# Nanobody mutations against a Chlorobium RelE/ParE family toxin

The site on this type II toxin-antitoxin system toxin from Chlorobium posed a mixed chemical problem: its aromatic and aliphatic side chains lay among many arginines. A binder had to cover nonpolar surface while accommodating positive charge. All structures and binding effects described here were inferred by computation, not observed in experiments.

Target sequence: MKYRIVSLAAEDLAGAVNYYEAQRAGLGSDFLDEFEASLDRICQCPDAWREVSHNHRRHLFRRFPYAVLYYNDGNEIIVSGVMNLRMDPEKQRQRIERM

Starting nanobody: QVQLQESGGGLVQAGGSLRLSCAVSGSIISDLFLDWYRQAPGKQRELVASLFLYGITIYADSVKGRFTITRDNAKNTVYLQMNSLKPEDTAVYYCHALKTSEDEPDTEEDYWGQGTQVTVSS

Co-folded model of the target and the binder:
């Protein structure tokens, strides 16, 4: 299945990759690998992952405290966020509600 | 309900060592993202060390090479080994856990310990 990454999600991803690479060389690349693995699983089974709001779902990373936020618009998977799960729970909820 | 109990803080001379412990109840520690934070008087709380699922460790630049985060799954406890301590390491140290779940969102939760004081004398 095809996917598209919206600007906010691309900014989330770039920010996380840069942060982890600054912590240790190669860790940003590991984060990107996790993101790509998450997208592969989402595209294989778009409806398998936990619904967090109307038509919006999240897929948890395995190694990092992050999730891919996405929905299916009927034509493709729309990646709407790469959300830091260590962020304030109220901010997480607000982020999800704005999707 | 996940609960965190820190211990092992105290007064130590500069150059000394100390090991903090954080006993975890209400969840299996291997299912948690684990952190140590610290807060010195008048400063913001700062991340010291993290231990993620599957063994990724992260350290603040100020503690790299001196501090080590580990866990003991059998004792359900996370540790912070602090070597070569400096007066600027003086702070209240907090254990933190994040539990993520594919299940129902009963609020996926940050859990904090009460903190333990570490004082490093010059």
């Amino acid at each position: 299945m095809k996917y598209r990454i919206v600007s906010l999600a691309a900014e989330d991803l770039a920010g996380a990759v840069n942060y982890y690479e600054a912590q240790r060389a190669g860790l940003g690349s590991d984060f990107l690998d996790e993101f790509e693995a998450s997208l592969d699983r989402i595209c294989q089974c778009p409806d398998a992952w936990r619904e967090v709001s109307h038509n919006h779902r999240r897929h948890l990373f395995r190694r990092f405290p992050y999730a891919v936020l996405y929905y299916n618009d009927g034509n493709e998977i729309i990646v709407s966020g790469v959300m830091n799960l260590r962020m304030d729970p109220e901010k997480q909820r607000q982020r999800i509600e704005r999707m | 309900q996940v609960q965190l109990q820190e211990s092992g803080g105290g007064l130590v001379q500069a150059g000394g060592s100390l090991r903090l412990s954080c006993a975890v109840s209400g969840s299996i520690i291997s299912d948690l993202f684990l952190d140590w934070y610290r807060q010195a008087p008048g400063k913001q709380r700062e991340l010291v060390a993290s231990l993620f699922l599957y063994g990724i460790t992260i350290y603040a630049d100020s503690v790299k090479g001196r501090f080590t985060i580990t866990r003991d799954n059998a004792k359900n406890t996370v540790y912070l080994q602090m070597n070569s301590l400096k007066p600027e390491d003086t702070a209240v140290y907090y254990c933190h856990a994040l539990k993520t779940s594919e299940d129902e969102p009963d609020t996926e939760e940050d859990y904090w310990g009460q903190g333990t004081q570490v004082t490093v004398s010059s």

Numbering runs sequentially along each chain. Mutated residues belong to the nanobody, and their contact partners to the target. Each variant was built on and compared with the incumbent, the best design so far.

## 1. Positions 52, 106 and 108

The first variant changed Phe52 to Tyr, Asp106 to Asn and Glu108 to Tyr. In CDR2, Phe52 had packed against target Tyr20, Phe64, Pro65 and Arg86. In CDR3, Asp106 had no steady partner and Glu108 grazed Pro89.

Predicted affinity was lower, and the starting design remained the incumbent. Tyr52 added hydrogen bonds to Tyr20 and Arg86, Asn106 met His59 and Leu60, and Tyr108 lay against Arg58, Leu60 and Leu85 while hydrogen-bonding to Gln92. The binder's Glu102 lost its contact with Leu60, but the contacts did not clearly explain the decline.

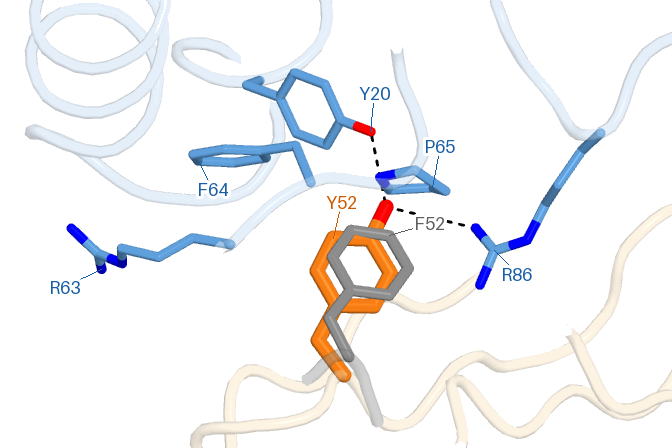
Phe52 to Tyr near Tyr20, Phe64, Pro65 and Arg86, with the old side chain gray, the new one orange and target residues blue. Dashes in these pictures mark polar contacts in a single prediction; only those that persist from model to model count as bonds in the text.

## 2. Positions 52, 56, 101 and 102

This variant combined Phe52 to Leu, Ile56 to Asn, Ser101 to Thr and Glu102 to Pro. Beside the Phe52 ring, Ile56 had touched target Leu27, Arg63 and Phe64. Ser101 had made a backbone hydrogen bond with Arg58, and Glu102 had rested on Leu60.

The set was predicted to be severely damaging, and no reliable pose emerged. Losing a ring and making its neighbor polar may have undermined CDR2 packing.

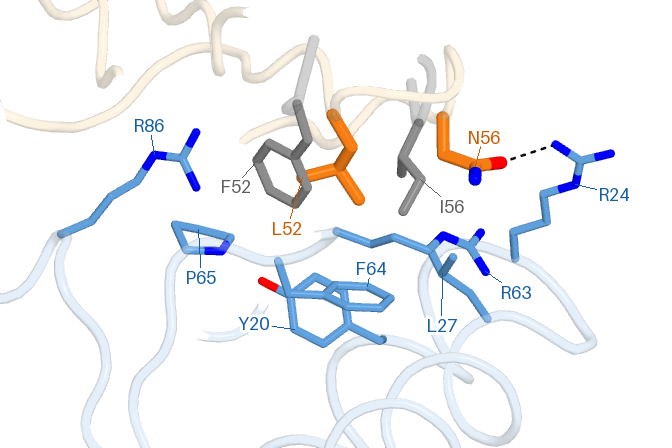
Phe52 to Leu and Ile56 to Asn near target Tyr20, Leu27 and Phe64.

## 3. Positions 33, 52 and 103

The mutations were Phe33 to Leu, Phe52 to Leu and Asp103 to Phe. Phe33, in CDR1, had covered target Arg63, Phe64 and Pro65, sharing the latter two with Phe52. Asp103 had only brushed Arg50.

Binding was predicted to weaken sharply, with the nanobody's placement uncertain. Leucines probably could not replace the broad faces of the rings.

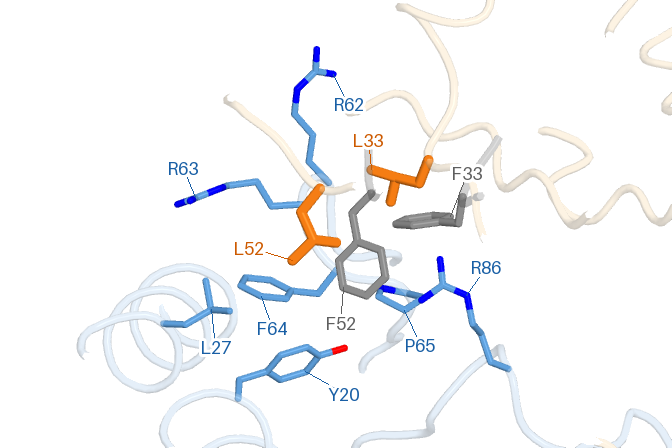
Phe33 to Leu and Phe52 to Leu around target Phe64 and Pro65.

## 4. Positions 52, 54 and 98

Here the changes were Phe52 to Trp, Tyr54 to Phe and Leu98 to Phe. Phe52 had occupied the patch around target Phe64, Tyr54 had leaned on Arg62 and Arg63, and Leu98 on Leu85.

Predicted affinity was much lower, and the pose was unresolved. The larger rings at 52 and 98 may have crowded the interface.

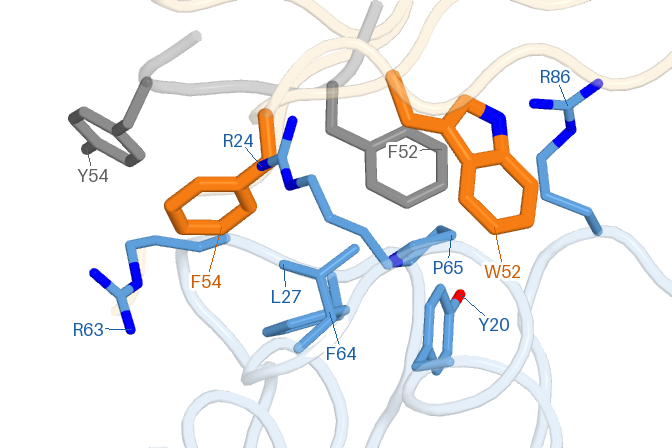
Phe52 to Trp and Tyr54 to Phe near target Tyr20, Arg63 and Phe64.

## 5. Positions 33, 35 and 102

This variant took Phe33 to Tyr, Asp35 to Asn and Glu102 to Val. Phe33 had covered target Arg63 to Pro65, Asp35 had formed a salt bridge with Arg86, and Glu102 had touched Leu60.

The mutations were predicted to destabilize the complex greatly, leaving no trustworthy model. Neutral asparagine cannot form a salt bridge, which was one plausible cause.

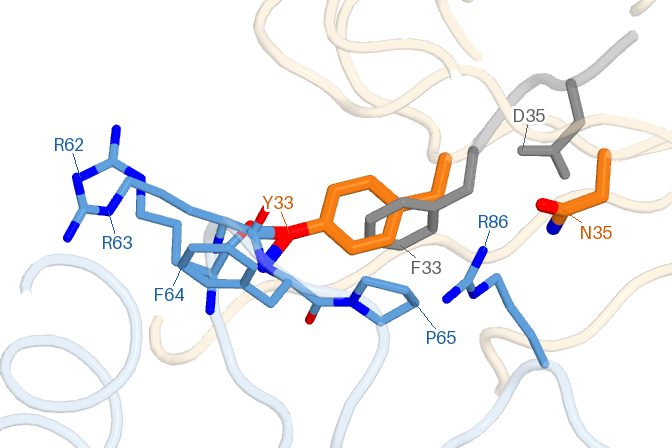
Phe33 to Tyr and Asp35 to Asn near target Phe64 and Arg86.

## 6. Positions 35, 53 and 101

The changes were Asp35 to Glu, Leu53 to Arg and Ser101 to Lys. Asp35 had paired with target Arg86, Leu53 had skimmed Arg62 and Arg63, and Ser101 had bonded to Arg58.

Predicted affinity fell steeply, and no dependable pose was found. A longer acid may have misfit Arg86, or lysine may have been repelled near Arg58.

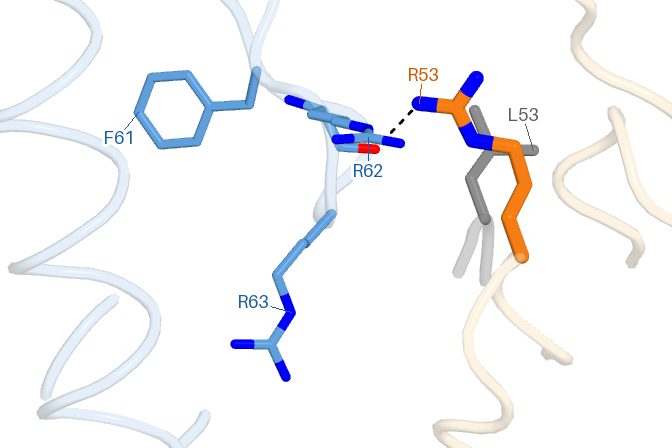
Leu53 to Arg beside target Phe61, Arg62 and Arg63.

## 7. Positions 106, 107 and 108

This variant joined Asp106 to Asn, Thr107 to Asp and Glu108 to Tyr. Only Glu108 had any persistent contact, a marginal one with target Pro89.

The combination was predicted to be advantageous and became the incumbent. Asp107 formed salt bridges with Arg50 and Arg58, and Asn106 packed against Trp49 and Leu60, although the binder's Glu102 left Leu60. Tyr108 again covered Arg58, Leu60 and Leu85 and bonded to Gln92. Charge pairing at 107 was a likely contributor, but variant 1 also differed at 52, so it was not isolated.

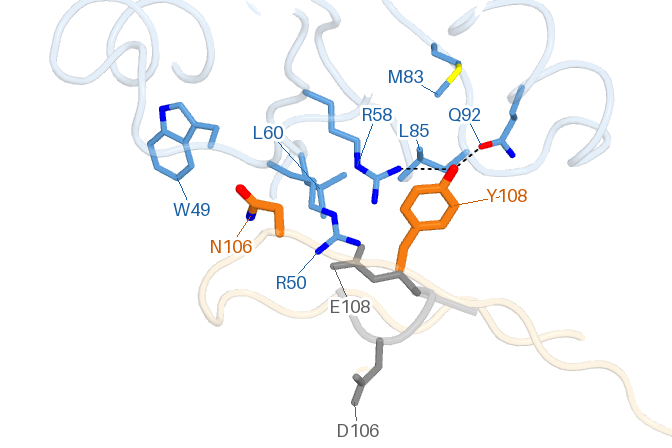
Asp106 to Asn and Glu108 to Tyr near target Trp49, Arg58, Leu60 and Gln92, with the old binder superposed on the new pose.

## 8. Positions 33, 54 and 98

The mutations were Phe33 to Leu, Tyr54 to Ala and Leu98 to Phe. Phe33 and Leu98 had shared target Pro65, with Leu98 also reaching Leu85. Tyr54 had hydrogen-bonded to Arg62 and touched Arg63.

They were predicted to be highly damaging, with no convincing pose. Reshaping both side chains around Pro65 may have spoiled the fit.

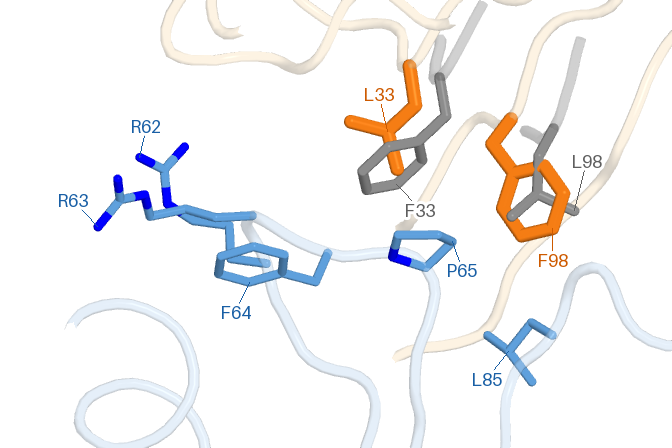
Phe33 to Leu and Leu98 to Phe near target Pro65 and Leu85.

## 9. Positions 52, 102 and 105

This variant changed Phe52 to Tyr, Glu102 to Pro and Pro105 to Ala. Phe52 had retained its original packing, Glu102 lacked a steady partner, and Pro105 had rested on target Arg50.

The set was predicted to strengthen binding and was carried forward. Tyr52 kept the packing and hydrogen-bonded to Tyr20 and Arg86, Pro102 met Arg62, and Ala105 made a backbone hydrogen bond with Arg50. Elsewhere in the binder, Asp103 gained a salt bridge with Arg62 and Asn106 engaged Arg50 and Arg58, while Thr100 lost its packing against Leu60. Moving the proline may have reshaped CDR3 favorably. Tyr52 had also appeared in variant 1, so its own value was unclear.

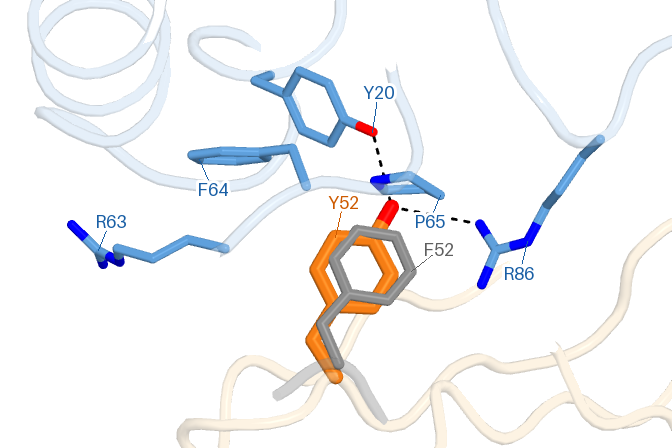
Phe52 to Tyr among target Tyr20, Phe64, Pro65 and Arg86.

## 10. Positions 98, 101 and 103

The changes were Leu98 to Tyr, Ser101 to Val and Asp103 to Gln. Leu98 had touched target Pro65 and Leu85, Ser101 had grazed Leu60, and Asp103 had paired with Arg62.

Predicted affinity was far lower. Tyr98 retained only Leu85, and neither Val101 nor Gln103 held a partner. The binder's Tyr54 regained a hydrogen bond to Arg62, but Pro102 left that residue, and the bonds from Asn106 to Arg58 and Tyr108 to Gln92 disappeared. This suggested a general loosening of CDR3.

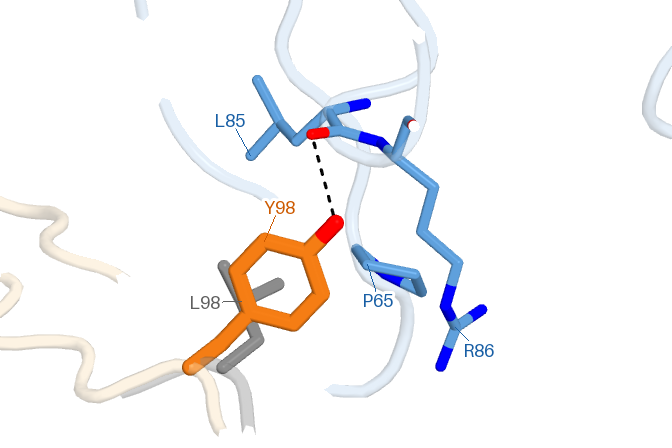
Leu98 to Tyr near target Pro65, Leu85 and Arg86.

## 11. Positions 54, 100 and 102

This variant combined Tyr54 to Val, Thr100 to Pro and Pro102 to Ser. Tyr54 had lain against target Arg63, Thr100 had brushed Leu60 and Leu85, and Pro102 had touched Arg62.

The complex was predicted to be strongly destabilized, and its geometry was uncertain. Relocating the rigid proline may have distorted CDR3.

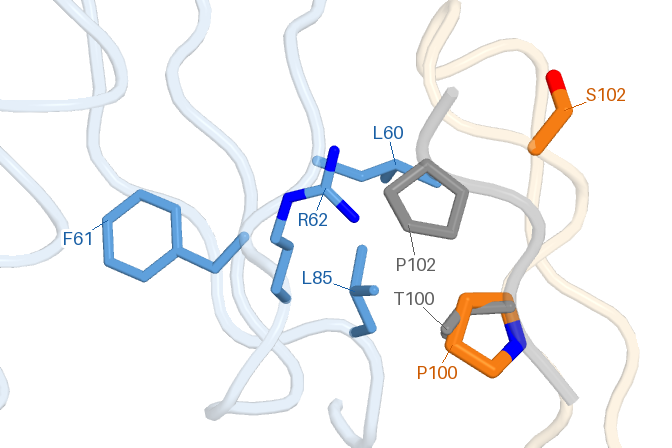
Thr100 to Pro and Pro102 to Ser near target Leu60 and Arg62, overlaid on the incumbent's pose.

## 12. Positions 33, 52, 56 and 58

The mutations were Phe33 to Met, Tyr52 to Pro, Ile56 to Leu and Ile58 to Val. The rings had shared target Phe64 and Pro65, Ile56 had touched Leu27, and Ile58 had met Tyr20 and Gln23.

Binding was predicted to weaken drastically, without a credible pose. Removing both rings probably dismantled the central packing.

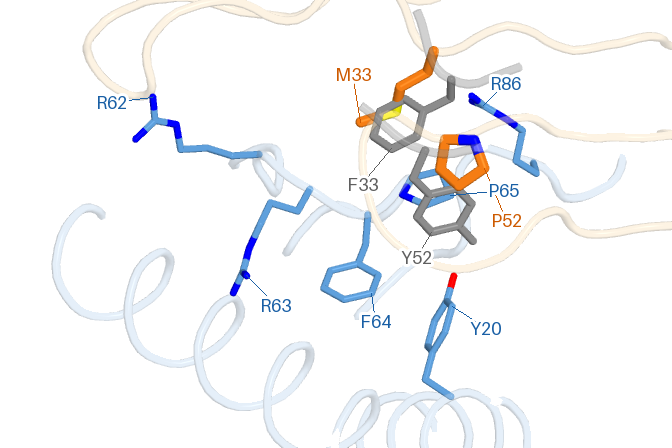
Phe33 to Met and Tyr52 to Pro near target Tyr20, Phe64 and Pro65.

## 13. Positions 33, 52 and 108

Here the changes were Phe33 to Asp, Tyr52 to Trp and Tyr108 to Gly. The first two had covered target Phe64 and Pro65, while Tyr108 had spanned Arg58, Leu60, Leu85 and Gln92.

The set was predicted to be very damaging, and the nanobody could not be placed reliably. Charge against nonpolar surface, extra bulk and a deleted ring could each have contributed.

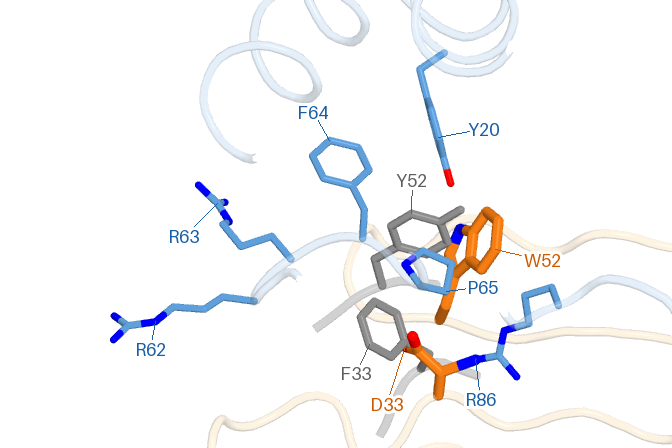
Phe33 to Asp and Tyr52 to Trp near target Phe64, Pro65 and Arg86.

## 14. Positions 53, 54, 100 and 101

This variant made Leu53 to Arg, Tyr54 to Gly, Thr100 to Val and Ser101 to Asp. Tyr54 had packed against target Arg63. The others had made only glancing contacts: Leu53 with Arg62, Thr100 with Leu60 and Leu85, and Ser101 with Leu60.

Predicted affinity was higher, and the variant became the incumbent. Arg53 hydrogen-bonded to the backbone of Arg62 despite their like charges, Gly54 had no steady partner, and Asp101 stayed peripheral. Val100 and the binder's Pro102 packed against Leu60, and Asn106 gained a backbone bond with Arg50. Better nonpolar coverage of Leu60 may have helped. The result also suggested that Tyr54 was dispensable and that Arg53 alone did not explain variant 6.

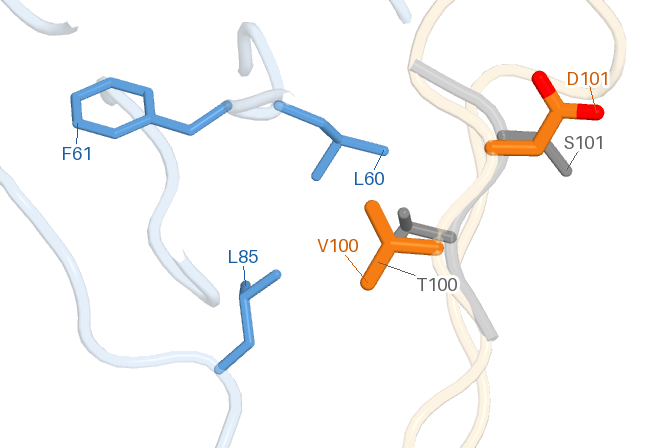
Thr100 to Val and Ser101 to Asp near target Leu60, Phe61 and Leu85.

## 15. Positions 52, 58 and 103

The changes were Tyr52 to Arg, Ile58 to Asn and Asp103 to Leu. Tyr52 had bonded to target Tyr20 and covered Phe64 and Pro65, Ile58 had touched Tyr20 and Gln23, and Asp103 had paired with Arg62.

Predicted affinity dropped heavily, and no pose was dependable. Polar replacements probably suited the Tyr20 surface poorly, and leucine could not keep the salt bridge.

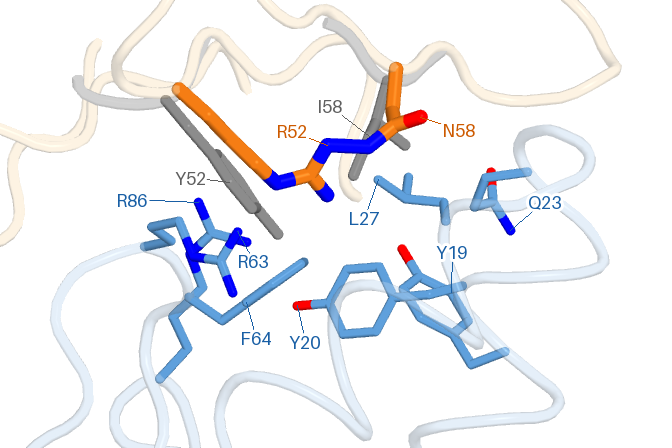
Tyr52 to Arg and Ile58 to Asn near target Tyr20 and Gln23, overlaid on the incumbent's pose.

## 16. Positions 50, 101, 103 and 107

This variant combined Ser50 to Arg, Asp101 to Glu, Asp103 to Glu and Asp107 to Asn. Ser50 had skimmed target Arg86 and Asp101 had skimmed Leu60. Asp103 had paired with Arg62, and Asp107 with Arg50 and Arg58.

The mutations were predicted to destabilize the complex severely, leaving the pose undefined. Adding positive charge near Arg86 and neutralizing position 107 both plausibly opposed this basic surface.

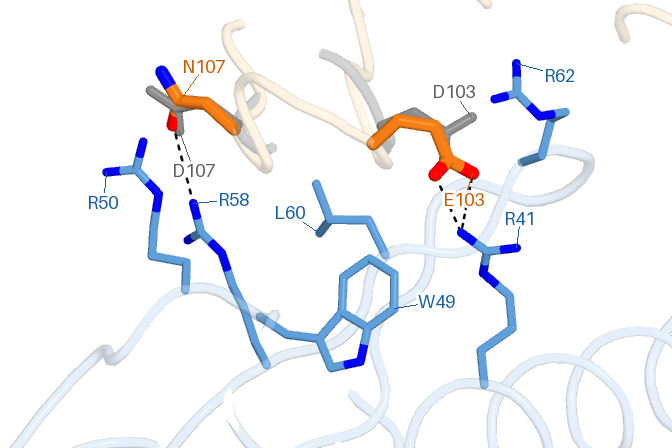
Asp103 to Glu and Asp107 to Asn near target Arg50, Arg58 and Arg62.

## 17. Positions 33, 52 and 108

The mutations were Phe33 to Leu, Tyr52 to Arg and Tyr108 to Trp. Phe33 and Tyr52 had shared target Phe64 and Pro65, and Tyr108 had covered Arg58, Leu60 and Leu85 and bonded to Gln92.

Binding was predicted to weaken greatly, again with no reliable model. Loss of the paired rings was a likely cause, though tryptophan also lacked the hydroxyl of Tyr108.

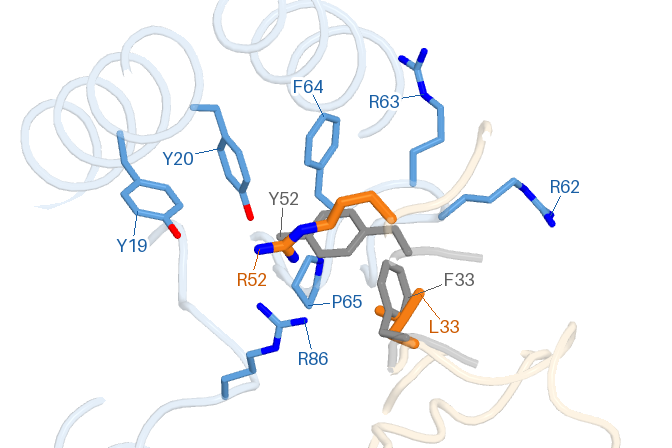
Phe33 to Leu and Tyr52 to Arg near target Phe64, Pro65 and Arg86, overlaid on the incumbent's pose.

## The final design

Variant 14, which retained the mutations of variants 7 and 9, was the best overall. Its interface was modelled with confidence, and its predicted affinity was far higher than that of the starting design.

Final nanobody: QVQLQESGGGLVQAGGSLRLSCAVSGSIISDLFLDWYRQAPGKQRELVASLYRGGITIYADSVKGRFTITRDNAKNTVYLQMNSLKPEDTAVYYCHALKVDPDEANDYEDYWGQGTQVTVSS

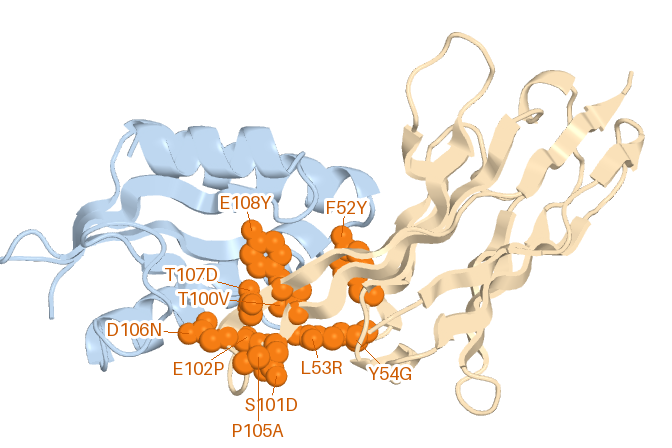
The final complex, with the target pale blue, the binder pale orange and side chains that differ from the start as orange spheres.

## What the target wants from a binder

The predictions favored Phe33 and a Phe or Tyr at 52 over target Phe64 and Pro65, supported by the binder's aliphatic Ile56, Ile58 and Leu98. They favored aspartates facing target arginines: Asp35 at Arg86, Asp103 at Arg62, and Asp107 at Arg50 and Arg58. In the preferred CDR3, Val100, Pro102 and Tyr108 covered target Leu60, Tyr108 also bonded to Gln92, and Ala105 and Asn106 made backbone hydrogen bonds with Arg50, Asn106 with Arg58 as well.

The predictions disfavored variants that replaced Phe33, put anything but Phe or Tyr at 52, introduced a ring at 98, or lengthened or neutralized those aspartates. Positions 53 and 54 appeared more permissive. Every variant carried several mutations, so these preferences applied to combinations, and no single residue's contribution was established.